Nanobody changes at the surface of a TusA-related sulfurtransferase

Our target is a TusA-related sulfurtransferase from Marinomonas: MLPIDTTEYDVFIDALEDRCPMPLLKTKMALTKMSMNGRLCIVASDEGSMKDIPRYIEMSEYIMEQSQIIDGVYMFVIRKGDV

Our starting binder is a nanobody: EVQLLESGGGLVQAGDSLRLSCAASGRTSSIAIMGWFRQAPGKEREFVAAIIWRDGSTYYADSVKGRFTISRDNAKNTVYLQMNSLKPEDTAIYYCAADTFAFPELIENEEWYDYWGQGTQVTVSS

Modelled complex:
């Protein structure tokens, strides 16, 4: 189990029980509402999320700060802001 | 950003045809999908049709299949909704929507679309 201090992030999304495409939709909806320079952390276990979320962020102006897989849990940290 | 402007709404009789237009402006090179939603009085907004910009693939709600056709003009950054055989049940405000990323499982989900027009009223009298 990944020990995550959720107070580090402006938004934390627990998507461990979600299936594709819900983790991606939740990510997009949160980023749309979030203040500039805020940080989002999402955890998911759906294998499709490993591809979908990074692909979406790559096509966007958001910044992937962390991307890691620990014990079948995918963790992404995404910042809404300029480089 | 992308701005969307609908036009072509009006009052028609059942059985008539009407063509809606949606012109996109701003950062239009980033558009990946455009579509139409509608909201009838007292009802939730619902998906009508969408077109994927890159390959021209089209998607329709079951209630409009065979009657409505979505198309595009790449040179004008405009999508059209040709509405034939209109019924009173088609009465609604029609909204153009767009996004910079097309995701197949979310084409019909209004929450996916970031850019929206102001809407154009279509009224079909019996």
């Amino acid at each position: 189990m990944l020990p995550i201090d959720t107070t580090e992030y402006d938004v934390f999304i627990d998507a461990l029980e979600d299936r594709c495409p819900m983790p991606l939709l939740k990510t997009k909806m949160a980023l749309t509402k979030m203040s500039m320079n805020g940080r989002l952390c999402i955890v998911a276990s759906d294998e499709g999320s490993m591809k979908d979320i990074p692909r979406y962020i790559e096509m966007s102006e958001y910044i992937m700060e962390q991307s890691q897989i620990i014990d079948g849990v995918y963790m992404f940290v995404i910042r809404k802001g300029d480089v | 950003e992308v701005q969307l402007l609908e036009s072509g709404g009006g009052l028609v009789q059942a059985g008539d045809s009407l063509r809606l237009s949606c012109a996109a402006s701003g950062r239009t090179s980033s558009i990946a999908i455009m579509g139409w939603f509608r909201q009838a009085p007292g009802k939730e907004r619902e998906f009508v049709a969408a077109i994927i910009w890159r390959d021209g693939s089209t998607y329709y709600a079951d209630s409009v299949k065979g009657r409505f056709t979505i198309s595009r003009d790449n040179a004008k950054n405009t999508v059209y909704l040709q509405m034939n055989s209109l019924k009173p049940e088609d009465t609604a405000i029609y909204y153009c929507a767009a996004d910079t990323f097309a995701f197949p499982e979310l084409i019909e989900n209004e929450e996916w679309y970031d850019y929206w027009g102001q809407g154009t009223q279509v009224t079909v009298s019996s």

The site is largely helical. The target offers a hydrophobic surface made of Pro21, Leu24, Leu25, Met29, Tyr56 and Met59, alongside the charged Lys28, Asp52, Arg55 and Glu61. The nanobody meets it mainly through CDR3. Numbering runs sequentially along each chain and follows no antibody scheme.

All structures and outcomes here are computed, and none has been confirmed by experiment. Each variant is made from the best design so far, the incumbent, and compared with it.

We begin with E105Q, which leaves predicted affinity about the same. Glutamate and glutamine both rest against the target's Pro21, so the charge seems dispensable. Among small shifts elsewhere, the binder's Arg27 loses its salt bridge to the target's Glu61. We keep the starting design.

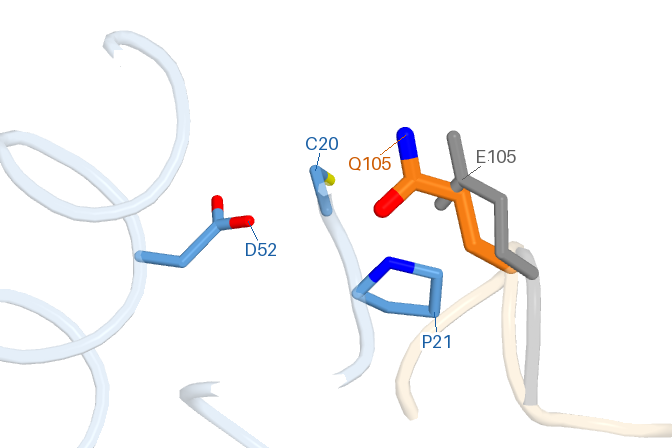
E105Q beside Cys20, Pro21 and Asp52, with the old side chain gray, the new one orange and target residues blue. Throughout, dashed lines are the polar contacts of just the one model drawn; the text goes by what most predictions agree on, which may be fewer bonds.

F101Q with L106W underperforms in silico. In the incumbent, Phe101 lies against the target's Arg55, Tyr56 and Met59, and Leu106 against its Pro21 and Leu25. The variant cannot be placed reliably. Losing an aromatic ring or crowding the leucine's space could each be responsible.

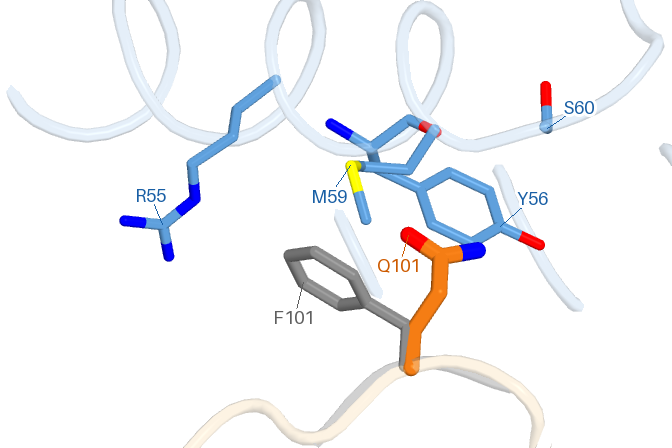
F101Q laid onto the incumbent's pose, near target Arg55, Tyr56, Met59 and Ser60.

With T100R, E105Q and E111G together, predicted affinity increases. Thr100 has no stable partner, whereas Arg100 forms a salt bridge with the target's Glu61, which the binder's Arg27 gives up. Gln105 stays on the target's Pro21, and Gly111 only grazes Met29, where the glutamate rested. The new charge pair is a plausible cause, though removing Glu111 may also matter. All three changes go forward.

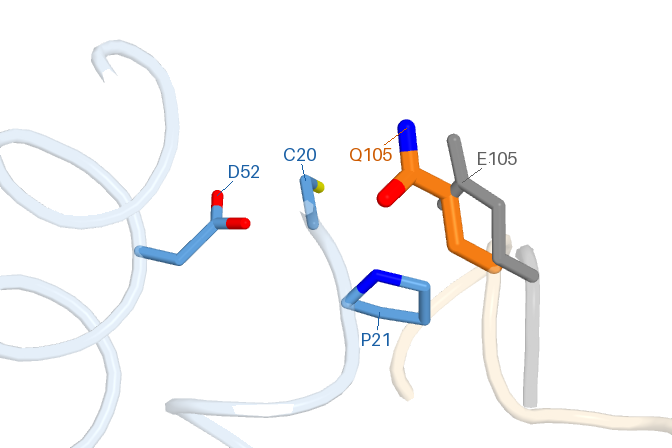
E105Q with the target's Cys20, Pro21 and Asp52.

The variant combining F101G, F103E and L106F is far inferior by the score. The incumbent sets Phe101 on the target's Tyr56, Met59 and Ser60, Phe103 on its Leu24, and Leu106 on its Pro21, Leu24 and Leu25. No dependable arrangement emerges afterward. Glycine and glutamate probably cover this greasy surface poorly, but we cannot separate the three effects.

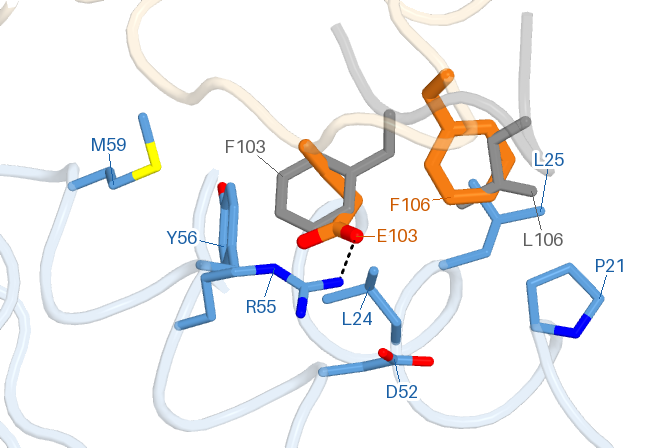
F103E and L106F amid target Pro21, Leu24, Leu25, Asp52, Arg55, Tyr56 and Met59.

Pair F101Q with W112D, and predicted affinity decreases sharply. The binder's Trp112 ordinarily nestles against the target's Leu24, Leu25, Lys28 and Tyr56, with a backbone hydrogen bond to Lys28, while Phe101 also reaches that tyrosine. With both rings replaced by polar groups, the binding mode is uncertain, presumably because so much nonpolar contact is gone.

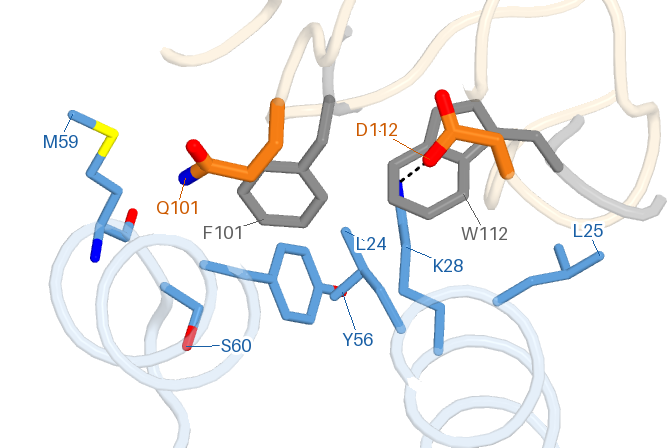
F101Q and W112D with target Leu24, Leu25, Lys28, Tyr56, Met59 and Ser60.

A102V with N109H outperforms the incumbent in silico. Asn109 only brushes the target's Leu25, while His109 settles against it, perhaps because a flat ring offers leucine more surface. Neither alanine nor valine at 102 holds a steady contact, although valine could influence the loop's shape. We carry both forward without crediting either alone.

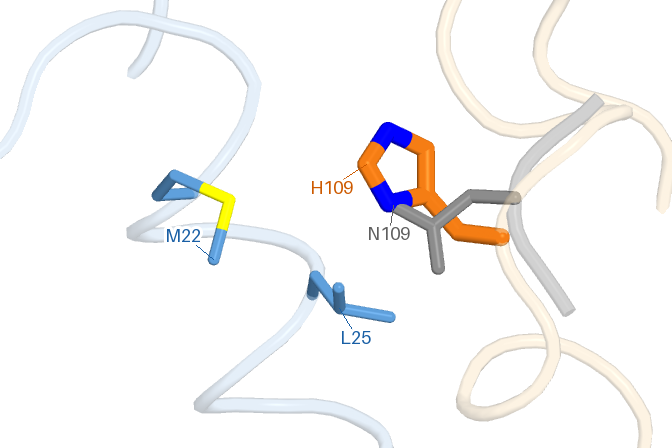
N109H beside the target's Met22 and Leu25.

Next come W112Q and D114S, which underperform by a wide margin in silico. They remove the tryptophan ring along with Asp114, which makes a salt bridge to the target's Lys28 and a hydrogen bond to its Thr32. The variant's placement is too doubtful to read new contacts. Either loss could contribute.

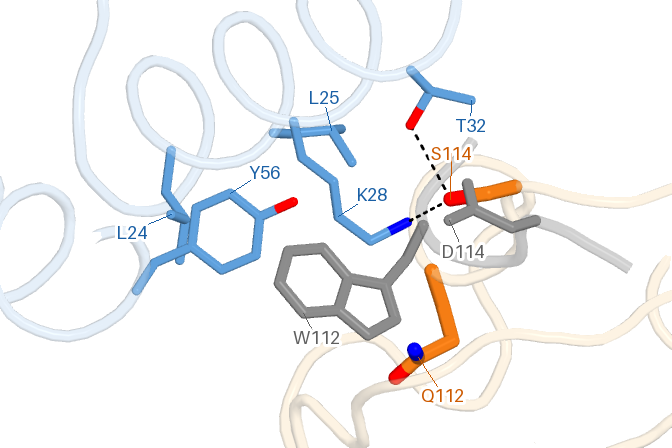
W112Q and D114S with target Leu24, Leu25, Lys28, Thr32 and Tyr56.

D114I alone is about level by the score. Isoleucine gives up both polar interactions and leans on the target's Thr32 instead. The salt bridge therefore looks expendable, possibly because the binder's Asp99 also pairs with Lys28. That points toward Trp112 as the costlier loss in the previous variant. Asp114 stays.

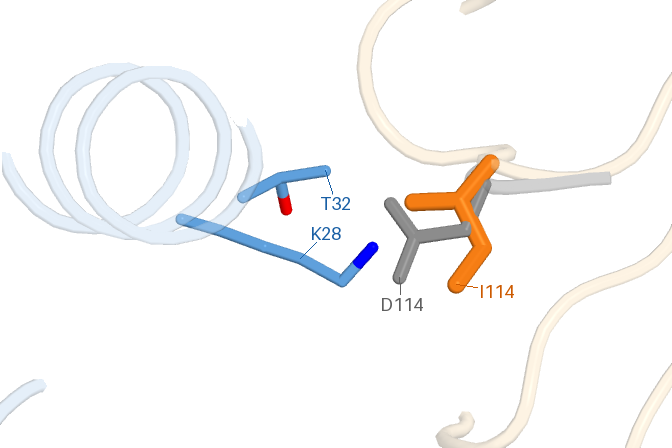
D114I beside the target's Lys28 and Thr32.

With D99E, L106G and G111F, predicted affinity decreases greatly. Glu99 preserves the salt bridge to the target's Lys28, and Phe111 gains a firmer contact with its Met29. Gly106, however, loses the leucine's hold on target Pro21, Leu24 and Leu25, and the binder's Phe103 trades Tyr56 and Met59 for Pro21. Removing the leucine may let the loop rearrange, though that change is not isolated.

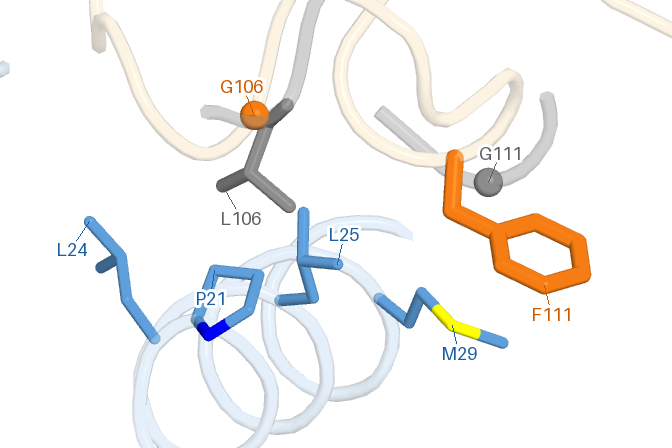
L106G and G111F with target Pro21, Leu24, Leu25 and Met29.

The single change Q105I is inferior by the score. Both side chains lie against the target's Pro21, so the contacts do not explain the difference. We keep glutamine.

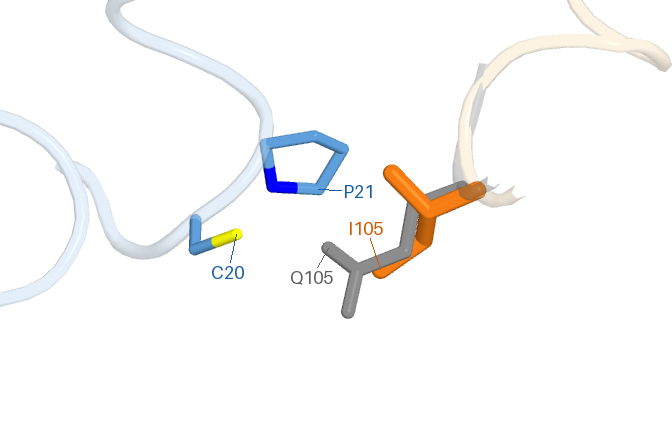
Q105I beside the target's Cys20 and Pro21.

R100H, Y113T and D114E together underperform heavily in silico. In the incumbent, Arg100 pairs with the target's Glu61, Tyr113 skims its Lys28, and Asp114 engages its Lys28 and Thr32. The variant has no trustworthy docking geometry. Histidine, shorter and mostly neutral, would be a poor substitute in the arginine's salt bridge, which may be part of the cost.

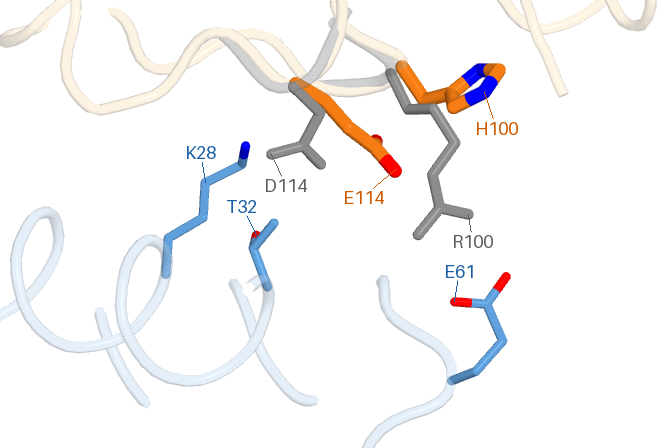
D114E and R100H laid onto the incumbent's pose, near target Lys28, Thr32 and Glu61.

The single change F103W is superior by the score. Phenylalanine here contacts the target's Leu24, Asp52, Tyr56 and Met59. Tryptophan keeps them all and also reaches Arg55. Its larger ring probably fills this patch more fully, and aromatic faces generally sit well against arginine. Trp103 joins the incumbent.

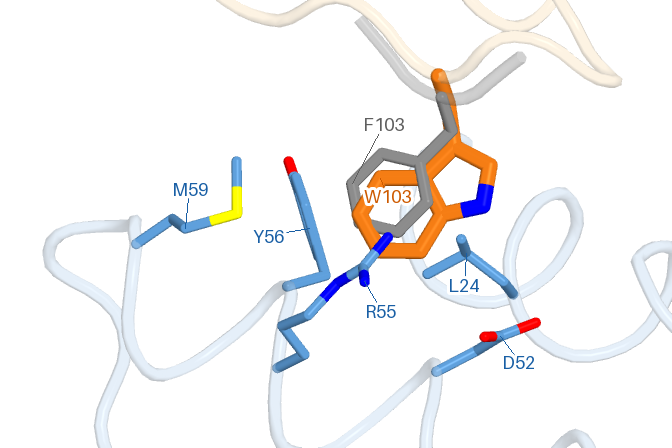
F103W amid target Leu24, Asp52, Arg55, Tyr56 and Met59.

For W103Y with Q105D, predicted affinity decreases. Tyr103 hydrogen-bonds to the target's Asp52 and touches its Pro21 and Leu24, but lets go of Arg55, Tyr56 and Met59. Asp105 remains against the target's Pro21. The new hydrogen bond may not repay the lost coverage, although the aspartate could also carry a cost.

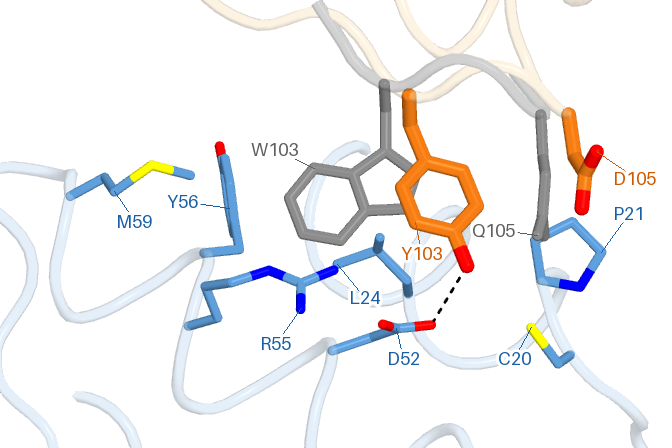
W103Y and Q105D with target Cys20, Pro21, Leu24, Asp52, Arg55, Tyr56 and Met59.

A variant bearing F101I, W103E and H109W is markedly inferior by the score. Ile101 still meets the target's Tyr56 and Met59, and Trp109 adds its Met22 to Leu25. Glu103 keeps target Leu24 and forms a salt bridge with Arg55, but loses Asp52, Tyr56 and Met59. A likely reading is that a charge pair cannot replace the broad ring, with the other changes possibly contributing.

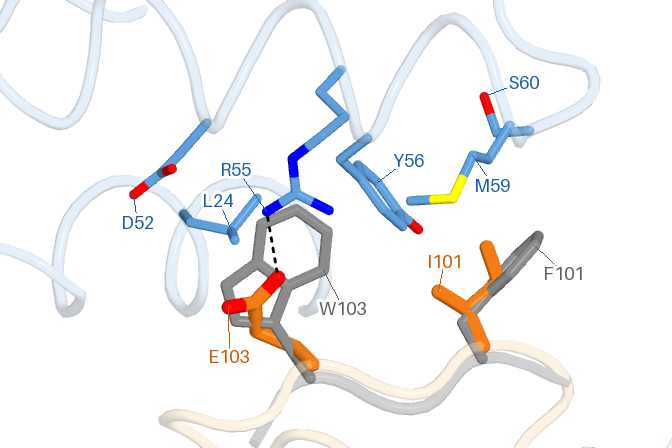
W103E and F101I with target Leu24, Asp52, Arg55, Tyr56, Met59 and Ser60.

D114E by itself roughly matches the incumbent in silico. The longer acid rests on the target's Thr32, without the hydrogen bond or the salt bridge to Lys28. Again this position seems tolerant, which suggests that R100H or Y113T mattered more when they accompanied this change. The aspartate is retained.

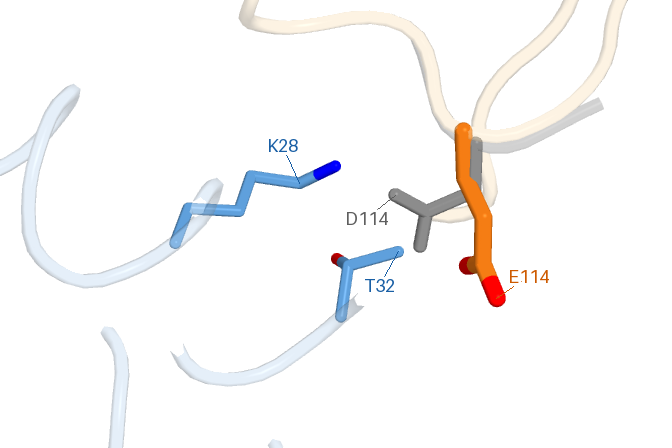
D114E beside the target's Lys28 and Thr32.

Combine F101Y with L106K, and predicted affinity decreases steeply. The incumbent's Phe101 covers target Tyr56 and Met59, and its Leu106 covers target Pro21 and Leu25. The variant finds no convincing fit. Burying lysine's charge on that nonpolar patch would be expensive, and the added hydroxyl might also interfere.

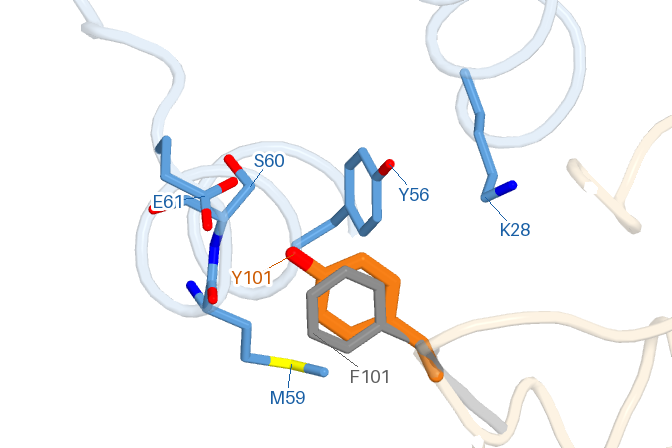
F101Y laid onto the incumbent's pose, near target Lys28, Tyr56, Met59, Ser60 and Glu61.

D99Y, W112R and D114E together underperform severely in silico. Each original residue engages the target's Lys28, and where the replacements sit is unresolved. Since D114E alone is tolerated, suspicion falls on the other two, which remove an acidic partner of that lysine and replace the neighboring ring with a positive charge.

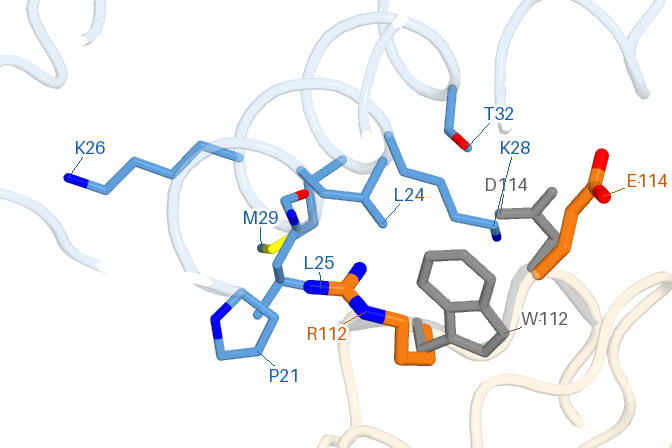
W112R and D114E laid onto the incumbent's pose, near target Pro21, Leu24, Leu25, Lys26, Lys28, Met29 and Thr32.

The best design overall carries T100R, A102V, F103W, E105Q, N109H and E111G. It is far superior to the start by the score, and its interface is predicted with moderate confidence.

Here is its sequence: EVQLLESGGGLVQAGDSLRLSCAASGRTSSIAIMGWFRQAPGKEREFVAAIIWRDGSTYYADSVKGRFTISRDNAKNTVYLQMNSLKPEDTAIYYCAADRFVWPQLIEHEGWYDYWGQGTQVTVSS

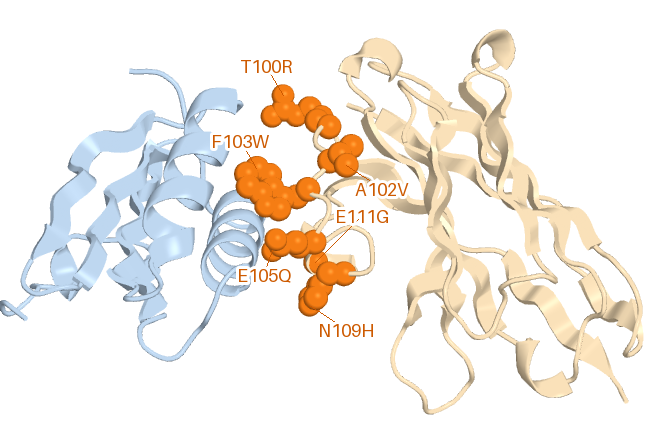
The final complex, with the target pale blue, the binder pale orange and side chains that differ from the start as orange spheres.

So what does this target want? The predictions favor a CDR3 that spreads aromatic and aliphatic side chains over its hydrophobic face. The clearest evidence is for tryptophan at binder position 103, spanning target Leu24, Asp52, Arg55, Tyr56 and Met59. The binder's Phe101, Leu106 and Trp112 appear to complete this core, though each is altered only in combination.

Around the core, the favored designs match charges, with Asp99 facing the target's Lys28 and Arg100 its Glu61, and they set His109 against its Leu25. Binder position 105 does about equally well with glutamine or glutamate and less well with isoleucine, while 114 accepts aspartate, glutamate or isoleucine. The predictions disfavor variants that put glycine, glutamine or a charge into the hydrophobic core, even when a new salt bridge comes with the exchange.